# A nanobody against a Bacteroidota response regulatory domain

A tyrosine on a β-strand, flanked by aliphatic residues and bordered by glutamate-bearing helices, marks the site studied here. The target is a response regulatory domain-containing protein from Bacteroidota, and the binder is a nanobody. All structures and binding outcomes below are computed predictions, not measurements.

Target sequence: MKKILIVDDEPNIVMSLEYTFKKNNFEVFIARDGQEALDILKNQLPDIIILDVMMPMVDGYSTLEQIKQEPRLENCKVIFLSAKNKEKDIEKGLSLGANLYITKPFSLKKLVEQAQELLN

Starting nanobody: QVQLVESGGGSAQPGGSLRLSCAVSGSLDGLVNAGWFRQAPGKQRELVARIYAADGRTNYADSVKGRFTISRDNGWNTVYLQSNSLKPEDSAVYYCNVWKSFDGGTIWRGYWGQGTQVTVSS

This is the structural model for those sequences.
């Protein structure tokens, strides 16, 4: 069973992602900010991390930088899911090592398809 | 989808040159740009050079301007980095990277090669 960590503080988005990925046979972990995500990652090795950029305390870019410093997480695929849609914001996320950058608003169906494609 | 394989790395003396190649296979639908990034031990991955598909414009890190040149063949089957006047500070693993955009720009996907080592003696 594939594992996904969803990192976002918007309840409607988290609920939709959790439902959809559970329906697609993922074990789902949820964090509401970057620090909670990093705490979960001490004990879990998700196959995919969906990461919001705009978060209090530890933002998505800083969270990804810390993830990339951990050799045990080297195979984790990272998807940014963010309202920041300027080319420079997208380029920053991809340059830090994210595999996908998806702007809000987004299609749940296309997000799941892209996530599954990363793991094929 | 897209697979990237780097070659042309190796050892060089200060002031020397290396030409890095990135073989690109798979669909180029949605291609936005190709680029070269590098990562030295204990440092973050950094952009070296980028070339855009739509207009051919380029962007270089300040540390390599005037010394490195990114290019590609007409079909984007190969992307090159001509690396001249090499310095010990250029030692790193060099990664080829391609970005594609889909769905009217709402989905961006990055593809990375496995990297090729460049070592410039001190």
């Amino acid at each position: 069973m594939k594992k996904i960590l969803i990192v976002d503080d918007e309840p409607n988005i988290v609920m939709s992602l959790e439902y959809t990925f559970k329906k697609n046979n993922f074990e789902v972990f949820i964090a509401r900010d970057g620090q909670e995500a990093l705490d979960i990652l001490k004990n879990q090795l998700p196959d995919i991390i969906i990461l919001d950029v705009m978060m209090p305390m530890v933002d998505g870019y800083s969270t990804l930088e810390q993830i990339k410093q951990e050799p045990r997480l080297e195979n984790c695929k990272v998807i940014f899911l963010s309202a920041k849609n300027k080319e420079k914001d997208i380029e920053k996320g991809l340059s830090l090592g994210a595999n996908l950058y998806i702007t809000k608003p987004f299609s749940l169906k296309k997000l799941v398809e892209q996530a599954q494609e990363l793991l094929n | 989808q897209v697979q990237l394989v780097e070659s042309g790395g190796g050892s060089a003396q200060p002031g020397g040159s290396l030409r890095l190649s990135c073989a690109v296979s798979g669909s180029l639908d949605g291609l936005v740009n190709a680029g070269w990034f590098r990562q030295a031990p204990g440092k973050q991955r950094e952009l070296v050079a980028r070339i855009y598909a739509a207009d051919g414009r380029t962007n270089y890190a300040d540390s390599v301007k005037g010394r490195f040149t990114i290019s590609r063949d007409n079909g984007w089957n190969t992307v090159y980095l001509q690396s001249n006047s090499l310095k010990p500070e250029d030692s790193a693993v060099y990664y080829c990277n391609v970005w594609k955009s889909f769905d009217g720009g709402t989905i961006w996907r990055g593809y990375w090669g496995q990297g090729t080592q460049v070592t410039v003696s001190s």

Numbering is sequential along each chain, with no antibody scheme. Mutations always belong to the binder, and target residues are identified as such. Initially, the binder's CDR3 loop pairs its backbone with target N99, Y101 and T103, while CDR2 meets target E91.

## 1. R57K, I107Y and W108R

In CDR3, I107 packs against target I102, K110 and Q114, while W108 covers target I90 and L94 and pairs with target Y101. R57 in CDR2 has no lasting contact. The modelled interaction becomes much weaker, with no reliable placement of the binder. Putting a charge against a hydrophobic patch is a plausible cause, though the mutations cannot be separated.

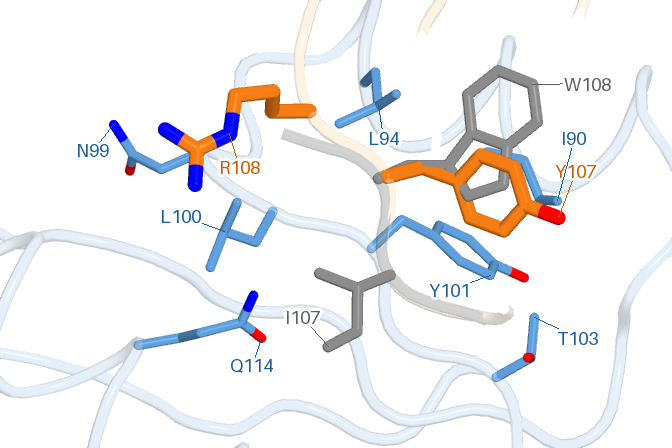
I107Y and W108R near target I90, L94 and Y101, with old side chains gray, new ones orange and target residues blue. Only one of the repeated predictions is pictured each time, with dashes for its possible hydrogen bonds; the text follows the consensus of the predictions, so the two can differ.

## 2. I107Q and G110N

These mutations replace the packing isoleucine and a CDR3 glycine whose backbone bonds to target N99. Again the modelled interaction weakens sharply, leaving the binding geometry uncertain. Polar amides may suit these largely nonpolar surroundings poorly.

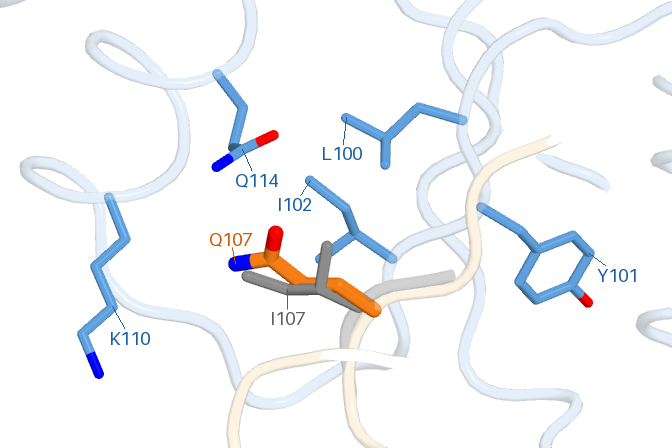
I107Q beside target I102, K110 and Q114.

## 3. R50G, Y52R and R109Y

In CDR2, R50 forms a salt bridge and Y52 a hydrogen bond with target E91. R109 in CDR3 lies against target L100 and pairs with target E117. The result is a far weaker modelled interaction and no dependable pose, perhaps because both helices lose their charged partners together.

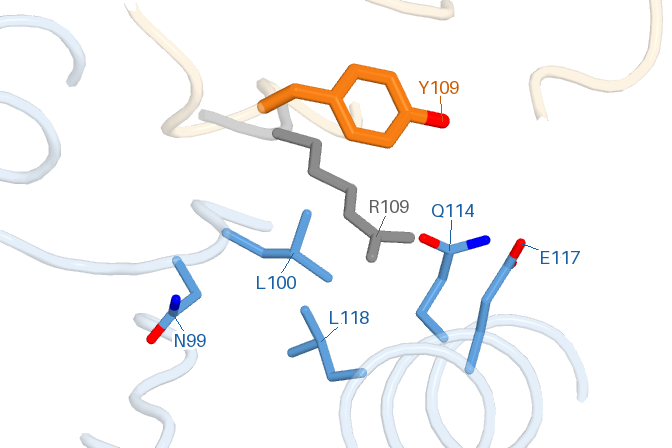
R109Y near target L100 and E117.

## 4. Y52G, D103W and R109I

Alongside Y52 and R109, this design alters D103, the CDR3 salt-bridge partner of target K110. The modelled interaction weakens. G52 makes no stable contact, while W103 and I109 still lie against target K110 and L100 respectively. Packing alone apparently fails to replace the lost polar bonds.

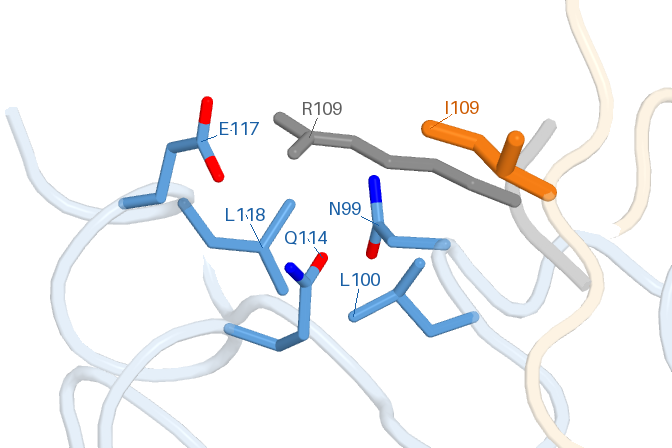
R109I with target L100, Q114 and E117.

## 5. N33Y, R50Y and Y52F

N33 in CDR1 only grazes target E91, which R50 and Y52 engage directly. With aromatics at these positions, the modelled interaction gets weaker. Y50 packs and hydrogen-bonds with target E91, F52 rests on target E87, and Y33 remains marginal. The glutamate may prefer its original charged and hydroxyl partners.

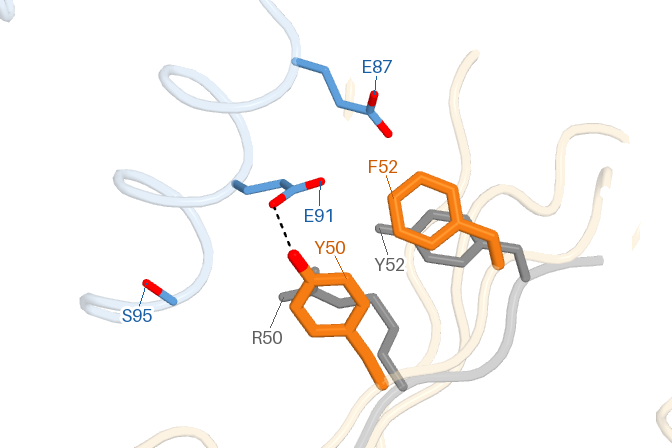
R50Y and Y52F facing target E87, E91 and S95.

## 6. Y52F and G105R

Y52 gives up the hydroxyl that bonds to target E91, and G105, a CDR3 residue without steady contacts, becomes arginine. A much weaker modelled interaction follows. F52 merely brushes target E87. R105 gains a backbone hydrogen bond with target T103, but T106 loses one, and D103 parts from target K110, suggesting a rearranged loop.

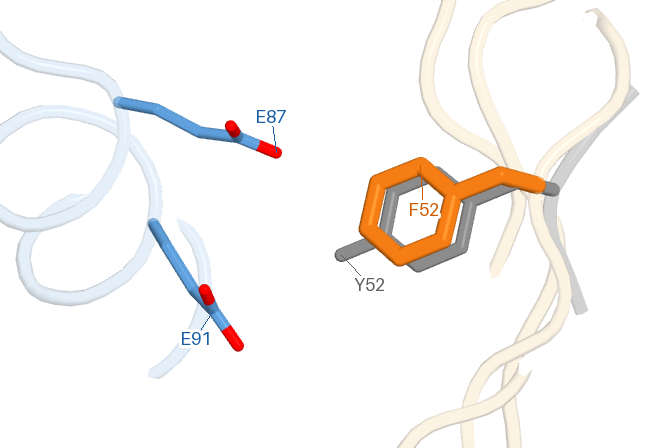
Y52F beside target E87 and E91.

## 7. T106S and G110A

T106 and G110 hold either end of the CDR3 pairing, at target T103 and N99 respectively. The modelled interaction gets stronger, making this the best design so far, and both mutations carry forward. The hydrogen bonds persist, and A110 adds packing against target L94. Its methyl group may fill a gap, although serine could also contribute.

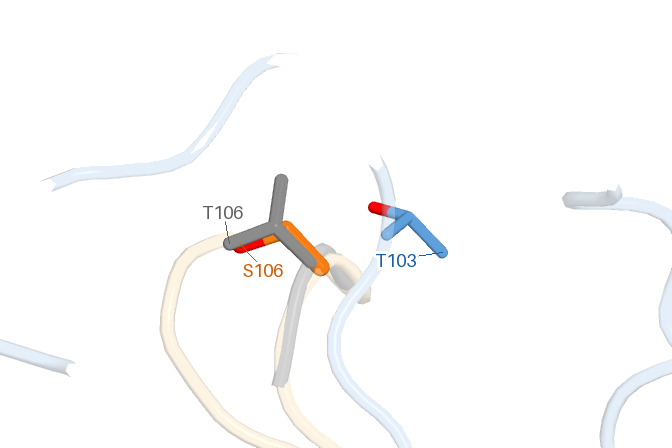
T106S next to target T103.

## 8. D103Q, S106I and R109I

D103 and R109 pair with target K110 and E117, while S106 bonds to target T103. Here the modelled interaction is far weaker. I106 keeps its hydrogen bonds and W108 gains packing on target Y101, but Q103 and I109 only pack, and I107 leaves target K110. Losing the salt bridges probably contributes.

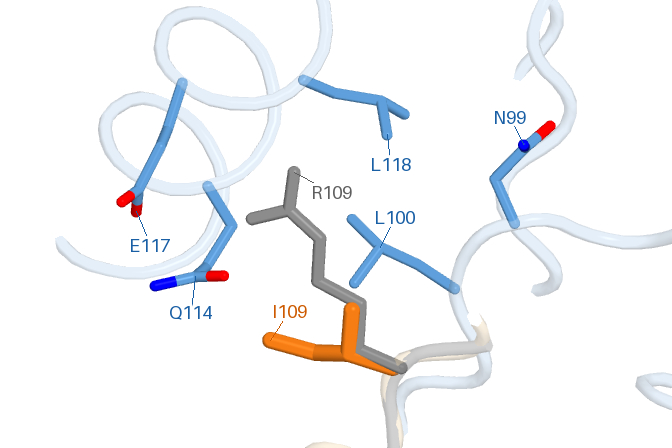
R109I near target L100 and E117.

## 9. D103Q, S106Y and W108M

Besides D103 and S106, the partners of target K110 and T103, this design changes W108, which now spans target E87, I90 and L94. The modelled interaction weakens greatly, and no trustworthy pose emerges. Methionine may cover the helix less well than the broad indole ring, but its effect is not isolated.

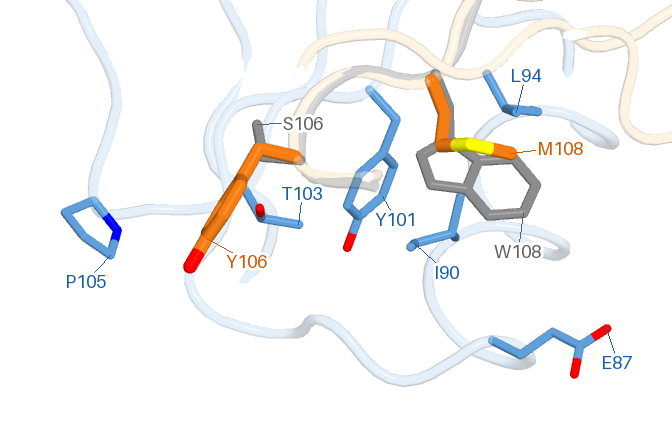
W108M and S106Y among target I90, L94, Y101 and T103.

## 10. Y52N and S106T

Y52, bonded to target E91, is shortened, and S106, bonded to target T103, reverts to threonine. The modelled interaction gets weaker. N52 seems too short to reach the glutamate, and T106 retains only its backbone-to-backbone pairing. The binder's Q1 also loses its bond to the backbone of target E117.

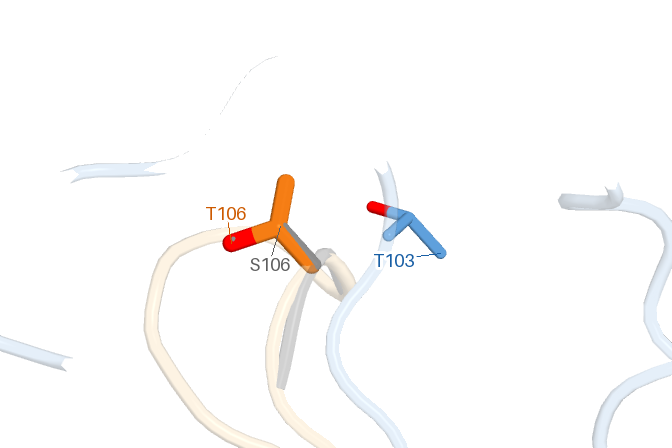
S106T beside target T103.

## 11. D103Y and I107F

Aromatics replace D103, paired with target K110, and I107, seated among target I102, K110 and Q114. The modelled interaction is essentially unchanged, so neither mutation is kept. Y103 packs without a salt bridge and Q1 loses its bond, while F107 additionally reaches target L100 and L111. Wider hydrophobic contact may offset those losses.

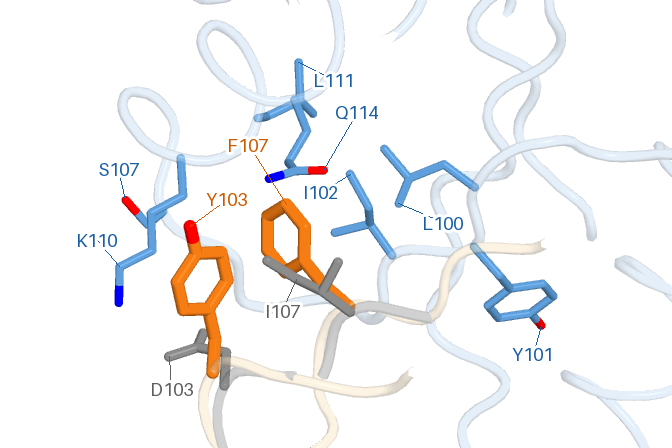
I107F and D103Y with target L100, I102, K110 and L111.

## 12. A54D, W99R and S106R

W99 in CDR3 packs against target E91 and L94, S106 bonds to target T103, and A54 in CDR2 has no regular partner. The modelled interaction weakens, even though R99 bonds to target E91 and S95 and R109 to target Q114. D54 remains unengaged, Q1 detaches, and R106 sits near target K110, where repulsion may outweigh the gains.

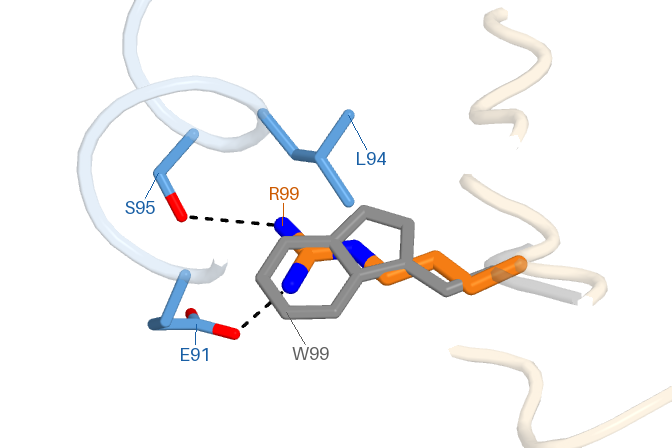
W99R facing target E91, L94 and S95.

## 13. A110V

A110 touches target L94 and pairs with target N99. Valine strengthens the modelled interaction and is adopted in the best design so far. It keeps both contacts, perhaps filling the space more fully. Elsewhere, binder Q44 bonds to the backbone of target K68 and R109 to target Q114, while Q1 and F37 lose their contacts with target E117 and S95.

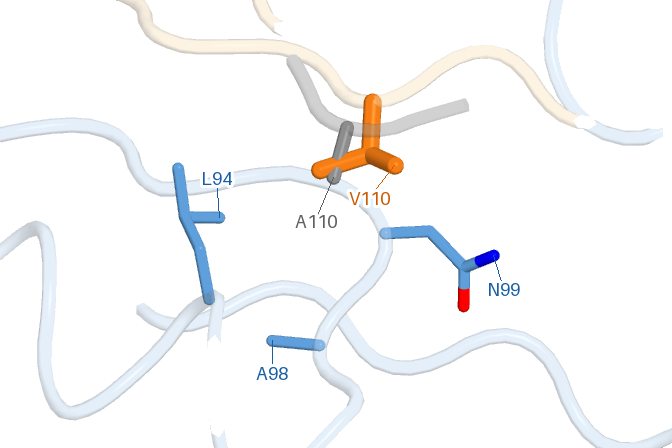
A110V beside target L94, A98 and N99.

## 14. F102L

F102 in CDR3 now rests against target Q114. With leucine, the modelled interaction is weaker. L102 has no persistent contact, I107 leaves target K110, and Q44 loses its bond. The ring probably supplies reach and may help support the loop.

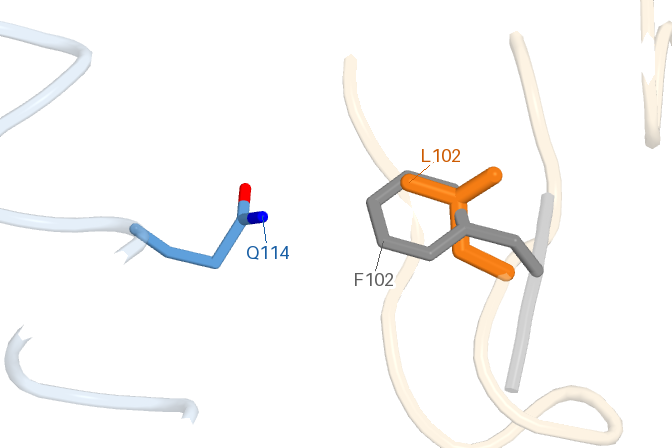
F102L near target Q114.

## 15. I107Q and W108L

These mutations alter the neighbours that pack on target I102 and on target I90 and L94. The modelled interaction is much weaker, and the binder cannot be placed with confidence. A polar group at 107 and a smaller side chain at 108 plausibly erode the hydrophobic core.

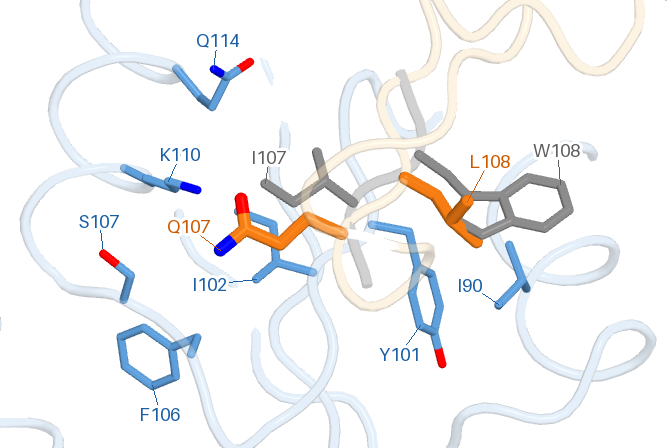
W108L and I107Q among target I90, Y101, I102 and Q114.

## 16. W99F, S101A and V110A

W99 covers target E91, L94 and S95, V110 touches target L94, and S101 in CDR3 lacks a stable partner. The modelled interaction gets stronger, and all three mutations are kept. F99 still packs on target E91 and L94, A110 preserves valine's contacts, and A101 stays unengaged. N33 and R50 gain bonds to target E91 and F37 returns to target S95, while the Q44 bond and the R109 bond to target Q114 disappear. Smaller side chains may let the helix settle closer, though no individual mutation can be credited.

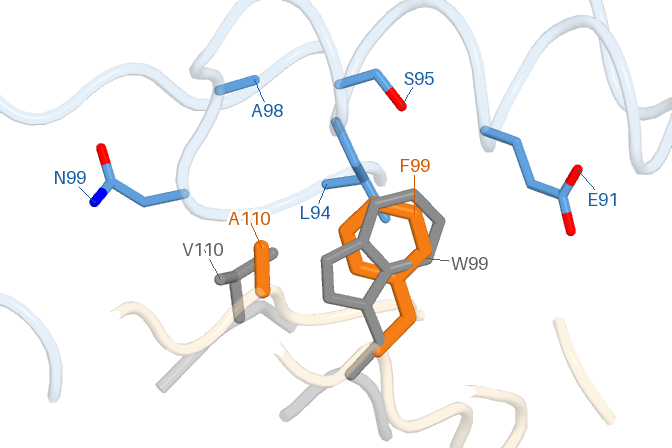
W99F and V110A with target E91, L94, S95 and N99.

Design 16 is the best overall. It carries W99F, S101A, T106S and G110A, and its confidently modelled interaction is far stronger than that of the starting nanobody.

Final nanobody: QVQLVESGGGSAQPGGSLRLSCAVSGSLDGLVNAGWFRQAPGKQRELVARIYAADGRTNYADSVKGRFTISRDNGWNTVYLQSNSLKPEDSAVYYCNVFKAFDGGSIWRAYWGQGTQVTVSS

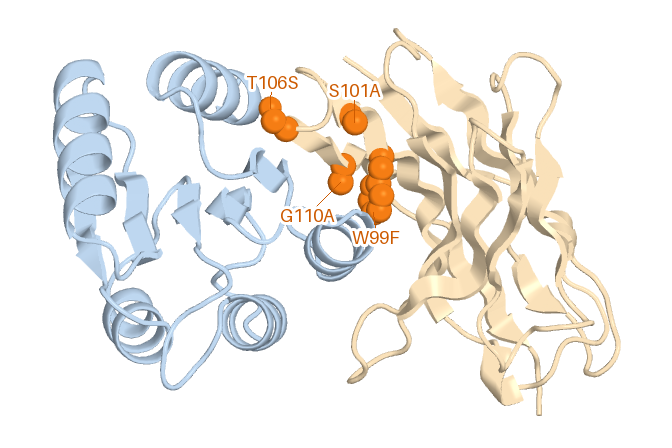
The final complex, with the target pale blue, the binder pale orange and side chains differing from the start as orange spheres.

## What the target asks of a binder

The predictions favor a CDR3 whose positions 106, 108 and 110 pair their backbones with target T103, Y101 and N99. Around this pairing they favor hydrophobic side chains: tryptophan at 108 over target I90 and L94, isoleucine or possibly phenylalanine at 107 against target I102, phenylalanine at 99 and 102, and alanine or valine at 110. Serine suits position 106.

At the rim, the models prefer complementary polar groups: R50 and Y52 for target E91, R109 for target E117, and D103 for target K110. R57 also pairs with target E87 in the final model. The changes to avoid, mostly inferred from combined mutations, are polar residues at 107, smaller or charged residues at 108, loss of the Y52 hydroxyl, removal of salt bridges without compensating contact, and positive charge near target K110.